Target, a LEA type 2 family protein (possibly a single domain) from a Gemmatimonadaceae bacterium: MITGARMHLHHLRRVLVTSALFLSAGLTGCAAAAKAAFTQPDVTFRGVGVRSLGLDGADVEVLLNIYNPNAYSLGASQLRYRLLVDSVEIGSGALDSAFSVARRDSAIVRLPVRIGFRAVQRVGPRLLRGGELPYRLMGDVTLKSFVGTFAREFNEAGQFDAFKTFRP

Starting nanobody, numbered sequentially along its chain: EVQLVESGGGLVQTGGSLRLSCTASGSNTNAIAMGWYRQVPGTQYELVAGIVFDVFIFYEDSVKGRFTISRDNAKNTLYLQMNSLKPEDTGMYYCAGLFSGQPSRSWGQGTQVTVSS

The two are predicted to dock like this:
């Protein structure tokens, strides 16, 4: 889940920018107001896809659902990320063109990750036993919309809770 | 979604052998991880043996050297060969797997293994 925008600071800027833009009128004013009202997309884990297996590791895809709550479409480019599971960095990746999500809509995003042999040995037993398995996804992304382009950093933690699905 | 069906349990004497099977069916049966779990009455469930990415195998210490986990990808079937069985191996054995594209594990219904003295 990607959260962590500093909303109080953005709220203050949004108020000031909105007031100035009404004085200037036109498309420029509407675009600046829309940028000031930006709401961080919601990210939901959907699973992991296997692309290939080798002797030194695996190539997988982390599957995410990205919900865009904004009234305008969002593109994401220059996405860079690191994934940690149980405090072990299991992989990282980068995408030059990551995704595009229509206004008030969702899209599935596939994040390629190469998981090395050492990471599997360290987290494999925990994955097999299940239970709460903490993860952290961190990195940065360039967001693009009709109102402009801006960079965001993310550092999101959560739980992969296999215990909730354990049904002997 | 992936569905798992176990078979091969039964009653066997100490020192005997059983082979458990777990067949996966569904839209995508590529597995990230699969395993055999057991519940001995009055205890928590425990991992018996597991396989990650079809190549990394893990065993609980009490079964090492006696049990062998394997997978036949062509048949989408996970096996547990159980040799030199002991009464303490008695329990309900479950197959479970985390499959490609699924957010959580799928579990079978279980198969009973009973080892008599």
């Amino acid at each position: 889940m990607i959260t962590g925008a500093r909303m109080h600071l953005h709220h203050l800027r949004r108020v000031l920018v909105t007031s100035a833009l009404f004085l200037s009128a036109g498309l420029t004013g509407c675009a600046a107001a829309a940028k000031a009202a930006f709401t961080q997309p919601d990210v939901t884990f959907r699973g992991v896809g296997v692309r290939s297996l080798g002797l030194d590791g695996a190539d997988v895809e982390v599957l995410l659902n990205i919900y865009n709550p904004n009234a305008y479409s969002l593109g994401a480019s220059q996405l860079r990320y690191r994934l940690l599971v149980d405090s072990v960095e299991i992989g990282s990746g980068a995408l030059d063109s990551a995704f595009s999500v229509a206004r008030r809509d969702s899209a599935i995003v596939r994040l390629p990750v190469r998981i090395g042999f050492r990471a599997v040995q360290r987290v494999g037993p925990r994955l097999l036993r299940g239970g709460e398995l903490p993860y952290r996804l961190m990195g940065d992304v360039t967001l693009k919309s009709f109102v402009g382009t801006f960079a965001r950093e993310f550092n999101e933690a959560g739980q992969f809770d296999a215990f909730k699905t354990f049904r002997p | 979604e992936v569905q798992l069906v176990e078979s091969g349990g039964g009653l066997v004497q100490t020192g005997g052998s059983l082979r458990l099977s777990c067949t996966a069916s569904g839209s995508n049966t590529n597995a990230i991880a699969m395993g055999w779990y057991r519940q001995v009455p009055g205890t928590q469930y425990e991992l018996v043996a597991g396989i990650v990415f079809d190549v990394f195998i893990f065993y609980e210490d009490s079964v090492k050297g006696r049990f062998t986990i394997s997978r036949d990808n062509a048949k989408n079937t996970l096996y547990l060969q159980m040799n030199s069985l002991k009464p303490e191996d008695t329990g309900m054995y479950y197959c479970a797997g985390l499959f490609s594209g699924q957010p959580s594990r799928s579990w079978g219904q279980g198969t009973q293994v009973t080892v008599s003295s």

The site on the target combined a helix running through F117, V120, L128 and R129, strands bearing V48, V50, L53 and V60, and a loop around F163 and F166. The binder's CDR2 lay against the helix and strands, its CDR3 hydrogen-bonded to exposed backbone, and its framework met target L128, R129 and F166. All structures and effects on binding were computed, and none was measured. Each variant was compared with the template, the best design up to that point.

The first variant, with F to W at position 53, S to I at 100 and G to L at 101, underperformed in silico. In CDR2, the larger W53 reached target V50 and I115 but left A58. In CDR3, I100 lacked the hydroxyl of serine and lost the hydrogen bond to the target V50 backbone, possibly a cost that added hydrophobic contact could not repay.

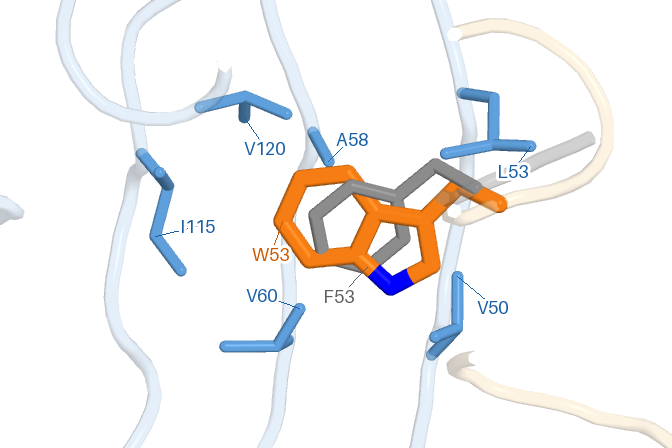
F to W at position 53 near target V50, L53, A58 and I115, with the old side chain gray, the new one orange and target residues blue. Each close-up shows one of several predicted models, with close polar atoms joined by dashes; the description keeps to bonds found in a majority of the models.

With I to Y at position 51, P to Q at 103 and R to V at 105, predicted binding was essentially unchanged. Position 51 stayed peripheral, and Q103 still lay against target R46. V105 exchanged hydrogen bonds to the backbone of target L127 and L128 for packing on A162 and F163, perhaps an even trade. The template was kept.

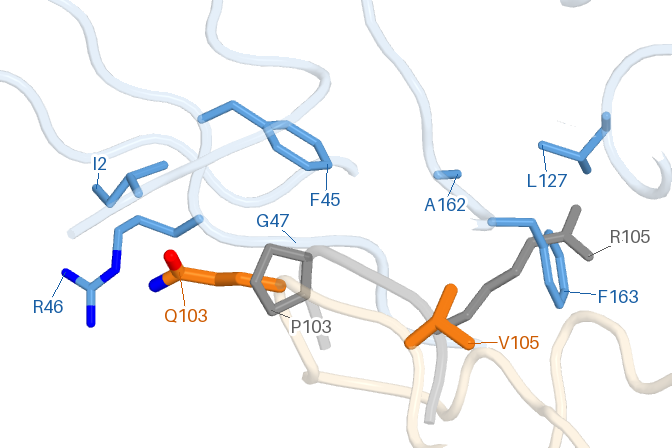
R to V at position 105 and P to Q at 103, with target R46, L127, A162 and F163.

Combining F to W at position 53, D to A at 54 and S to P at 104 was computed to be unfavorable. P104 gained target A162 and F163, while position 54 remained out of contact. W53 picked up target I115 but lost V60, suggesting that the indole sat less comfortably in this hydrophobic pocket than phenylalanine.

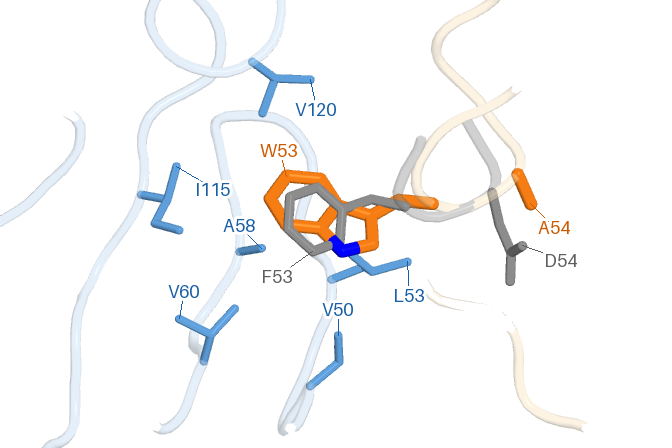
F to W at position 53 and D to A at 54, with target L53, A58, V60 and I115.

F to A at position 58 with G to N at 101 had a roughly neutral predicted effect and was not adopted. Removing the ring gave up packing on target G124, P125 and L128, but binder F56 moved onto G124 and P125, possibly compensating. N101 preserved the backbone hydrogen bond with target V48 and reached L63.

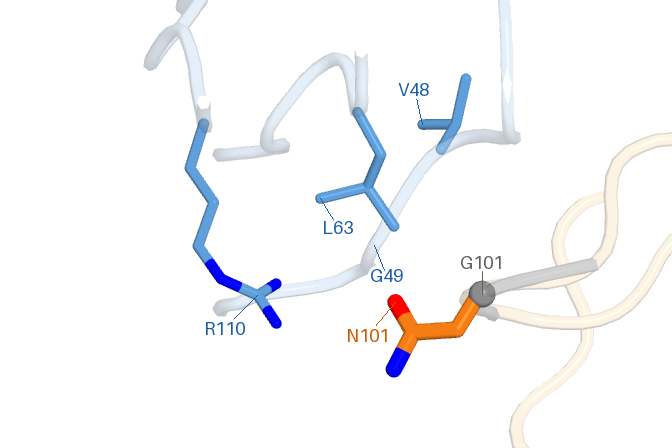
G to N at position 101, with target V48, G49 and L63.

Replacing I with M at position 51 and S with L at 104 left predicted binding about the same. M51, like isoleucine, only grazed target L128. L104 found target T165 where serine had no steady partner, but this brought no evident benefit, and the template stood.

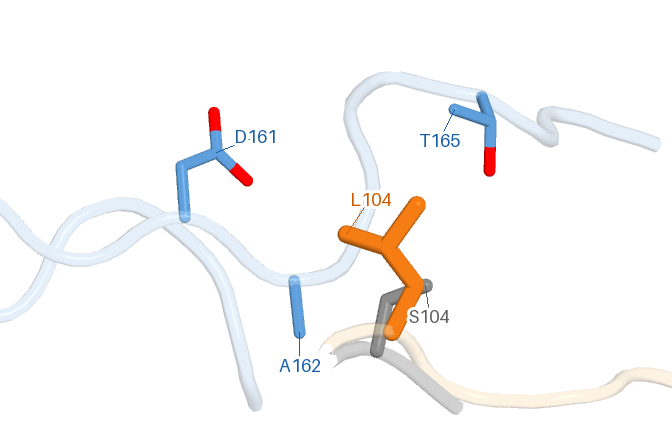
S to L at position 104, with target D161, A162 and T165.

A variant with S to R at position 104 and R to Y at 105 was predicted to bind better. R104 rested on target A162. Y105 kept the hydrogen bond to the target L127 backbone, though not to L128, while packing on A162 and F163 and pairing its own backbone with A162. Tyrosine plausibly suited this spot by offering both a nonpolar ring and a polar tip. Both replacements entered the template.

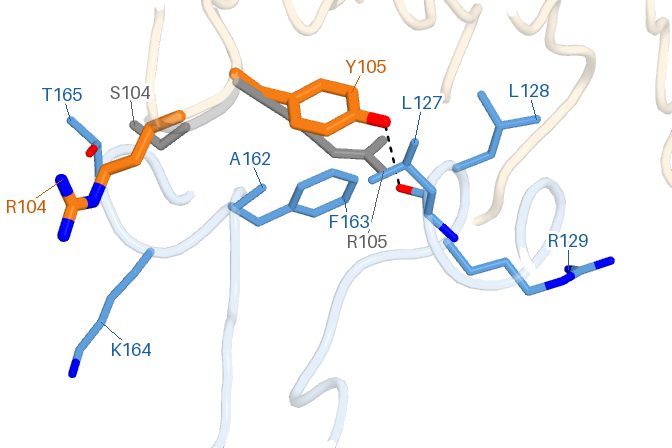
R to Y at position 105 and S to R at 104, with target L127, L128, A162 and F163.

For V to W at position 52 with S to M at 100, the predicted effect was strongly negative. W52 spread along the target helix from V120 to L128, even hydrogen-bonding to the V120 backbone, but binder F53 lost target V60. M100 forfeited the bond to the target V50 backbone. The bulky ring may have displaced its neighbors, although either replacement could have been responsible.

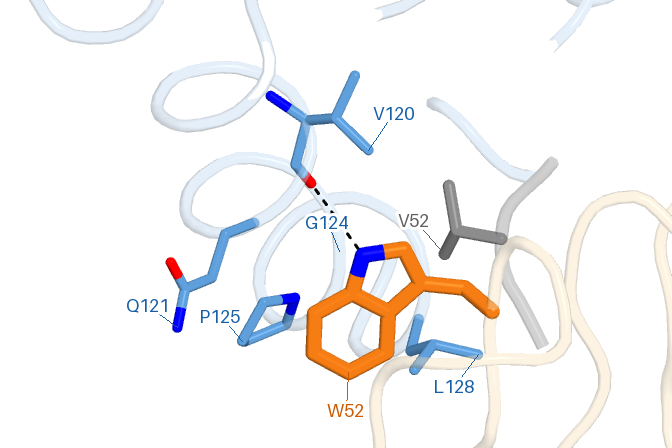
V to W at position 52, with target V120, Q121, G124, P125 and L128.

Predicted binding was sharply reduced by F to N at position 53 with G to S at 101. No reliable bound arrangement emerged, so new contacts could not be read. Because position 101 had accepted asparagine, suspicion fell mainly on N53, a small polar residue replacing a ring lodged among target L53, A58, V60, I115 and V120.

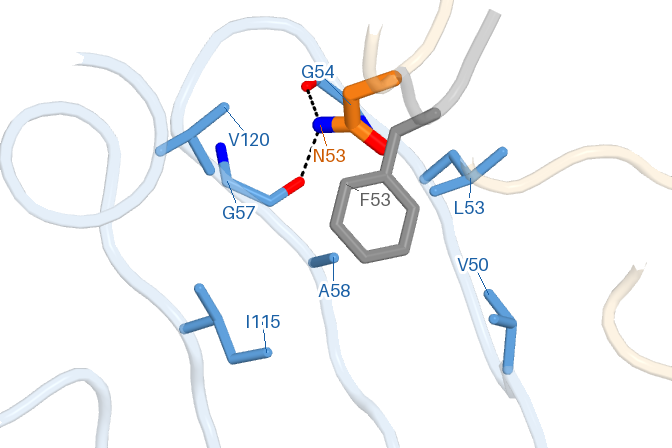
F to N at position 53, with target L53, A58, I115 and V120.

V to I at position 55, F to V at 58 and R to L at 104 together outperformed the template in silico. V55 had made no lasting contact, whereas the slightly longer I55 reached target L55, G57, F117 and V120. V58 retained only target L128, binder F56 took up P125, and L104 stayed on A162. The new hydrophobic packing at 55 was a plausible source of the gain, though it was not tested alone. All three replacements were carried forward.

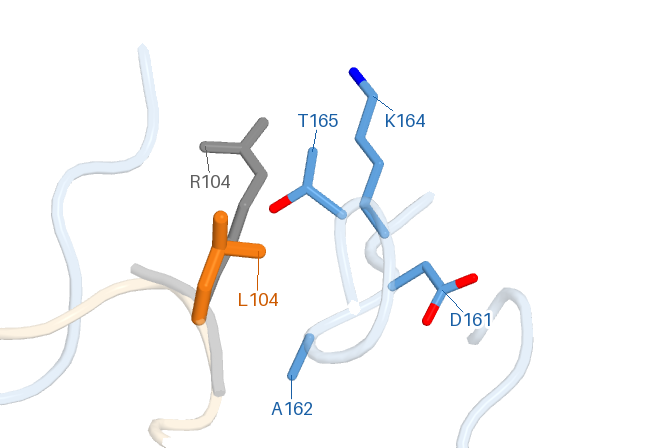
R to L at position 104, with target D161, A162, K164 and T165.

The combination of L to P at position 98, F to Y at 99 and Y to E at 105 was computed to be highly unfavorable. P98 lost target L127, Y99 remained marginal, and E105 surrendered all of tyrosine's hydrogen bonds and packing. Binder S100 switched its hydrogen bond from target V50 to V48. A charge beside nonpolar surface and a backbone-restricting proline may both have unsettled CDR3.

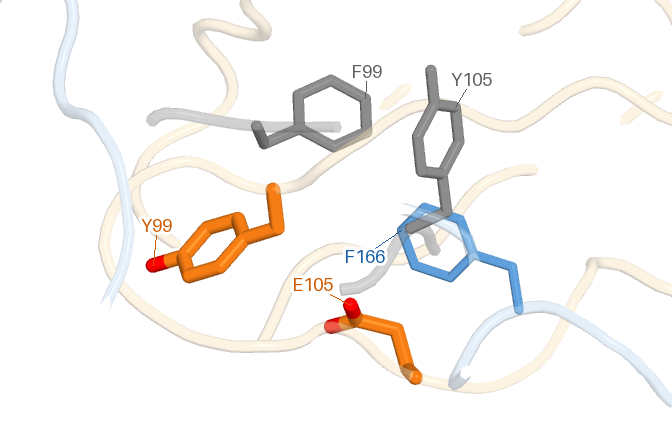
Y to E at position 105 and F to Y at 99 near target F166, with the old binder superimposed on the new pose.

With I to T at position 32, F to Y at 53 and G to N at 101, the binder was predicted to bind much worse. In CDR1, T32 only brushed target V48, on which isoleucine had packed. Y53 gained target V50 but lost A58 and I115, while N101 kept its backbone bond. The added hydroxyls at 32 and 53 probably suited their nonpolar surroundings poorly.

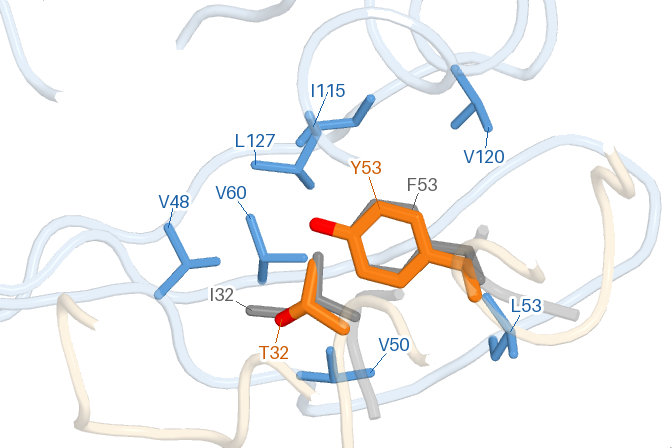
F to Y at position 53 and I to T at 32, with target V48, V50, L53 and I115.

Introducing V to Y at position 58, L to S at 104 and Y to W at 105 reduced predicted binding. Y58 left target L128 to hydrogen-bond with R129, which binder L47 no longer touched. S104 lost target A162. W105 packed broadly on target L127, L128, A162 and F163 but made none of tyrosine's hydrogen bonds, suggesting that ring size was no substitute for them.

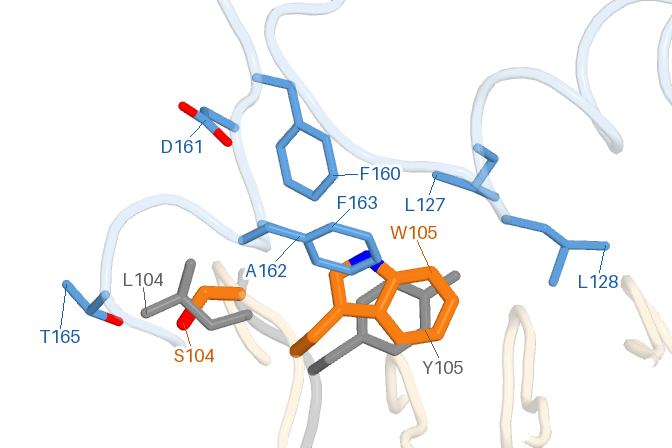
Y to W at position 105 and L to S at 104, with target L127, L128, A162 and F163.

A to V at position 33 with V to S at 52 had a negative predicted effect. V33 made firmer contact with target L127 and L128, but S52 kept only G124, losing V120 and L128. Binder F53 and I55 also shed contacts. Together with the tryptophan variant, this suggested that a compact hydrophobic residue at 52 helped to seat CDR2.

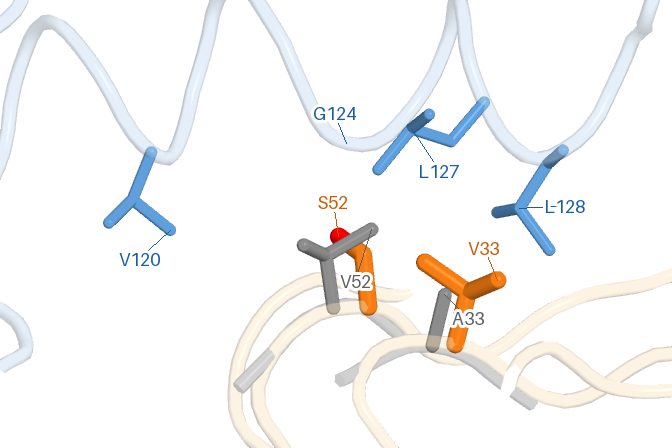
V to S at position 52 and A to V at 33, with target V120, G124, L127 and L128.

The variant carrying N to D at position 30 and S to N at 100 underperformed in silico. D30 lost a faint contact with target V50. N100 still hydrogen-bonded to the V50 backbone but packed on G49 instead, and binder I55 lost target V120. These small shifts did not clearly explain the result.

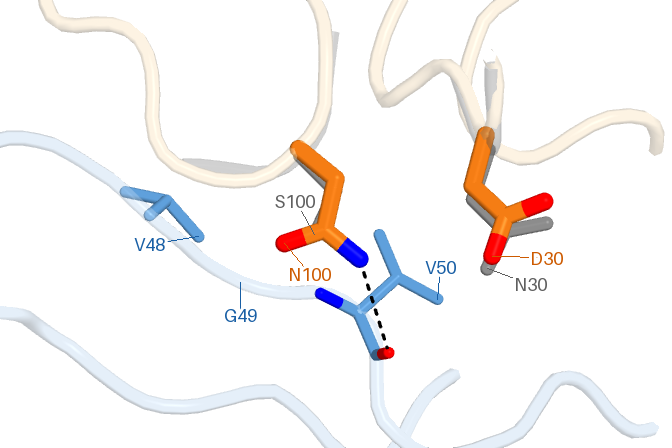
S to N at position 100 and N to D at 30, with target V48, G49 and V50.

G to F at position 50 with L to N at 98 was predicted to bind far worse. The complex could not be modelled with confidence. Binder G50 had lain near target L128, perhaps with no room for a ring, and N98 removed a hydrophobic side chain that had bridged target L127 and A162.

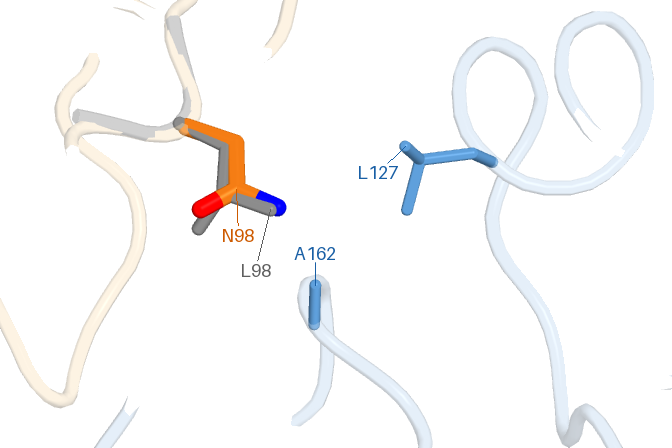
L to N at position 98 near target L127 and A162, with the variant superimposed on the template's pose.

Pairing G to H at position 50 with F to Y at 53 was computed to be very unfavorable. Here too the binder's placement was uncertain. Y53 had earlier allowed a defined complex, whereas neither variant with a ring at 50 did, pointing to crowding there without proving it.

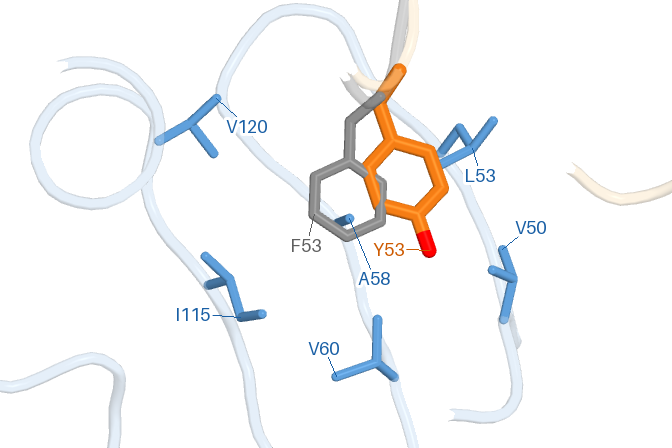
F to Y at position 53 near target L53, A58, V60 and V120, with the variant superimposed on the template's pose.

Predicted binding fell with N to Y at position 30 and F to V at 99. Y30 gained packing on target V50 and L53, and position 99 remained only loosely near V48. Binder L98 lost target A162, so F99 may have supported the shape of CDR3, but the contacts gave no firm explanation.

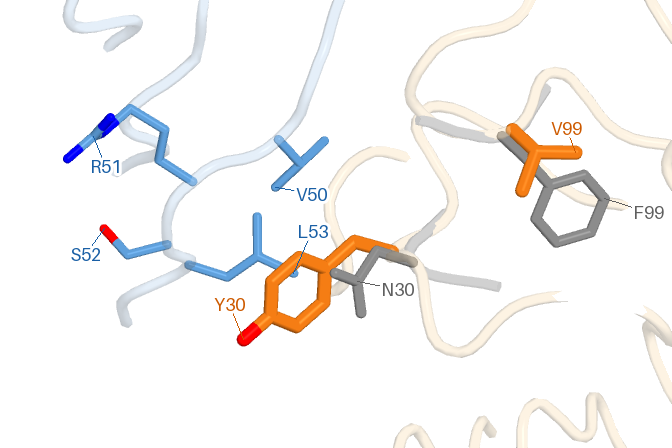
N to Y at position 30 and F to V at 99, with target V50, R51, S52 and L53.

For I to D at position 55, V to Y at 58 and P to F at 103, the predicted effect was negative. D55 retained only target F117, placing a charge where isoleucine had met a hydrophobic patch, a likely penalty. Y58 again traded target L128 for R129, and F103 exchanged target R46 for F160 while keeping F45.

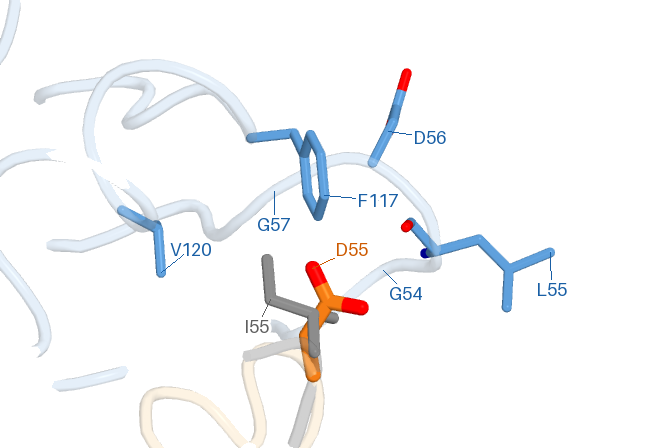
I to D at position 55, with target L55, G57, F117 and V120.

The best design was therefore the ninth variant, which differed from the start by V to I at position 55, F to V at 58, S to L at 104 and R to Y at 105. It was predicted to bind far better than the starting nanobody, with a confidently modelled interface.

Its sequence: EVQLVESGGGLVQTGGSLRLSCTASGSNTNAIAMGWYRQVPGTQYELVAGIVFDIFIVYEDSVKGRFTISRDNAKNTLYLQMNSLKPEDTGMYYCAGLFSGQPLYSWGQGTQVTVSS

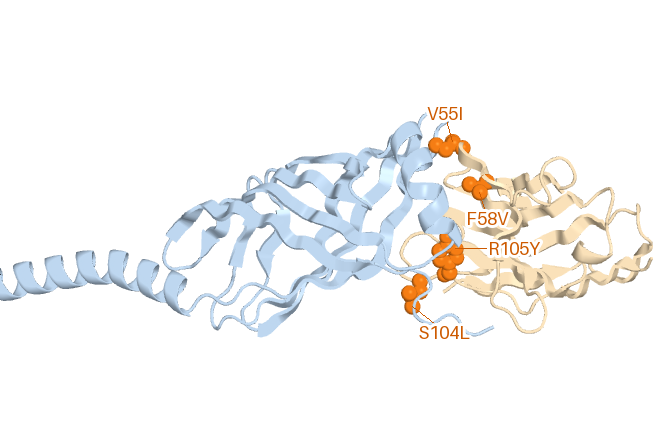
The final complex, with the target pale blue, the binder pale orange and side chains that differ from the start as orange spheres.

Overall, the predictions favored closely fitted hydrophobic side chains in CDR2: V52 against the target helix, F53 in the pocket around target V60 and I115, and I55 beside target F117 and V120. Valine sufficed at 58. Binder I32 covered target V48, and framework Y37, Y45, L47 and W107 held target L128, R129, F163 and F166. In CDR3, the predictions favored hydrogen bonds to target backbone, from S100 to V50, G101 to V48, and Y105 to L127 and A162, supported by nonpolar packing from L98, L104 and the Y105 ring.

They disfavored variants with rings at 50, a much larger or a polar residue at 52, any tested substitute for F53 or S100, tyrosine at 58, loss of L98, or acidic residues at 55 and 105. Because replacements always came in groups, these preferences remained inferences, but added bulk was generally not rewarded when existing packing or backbone hydrogen bonds were lost.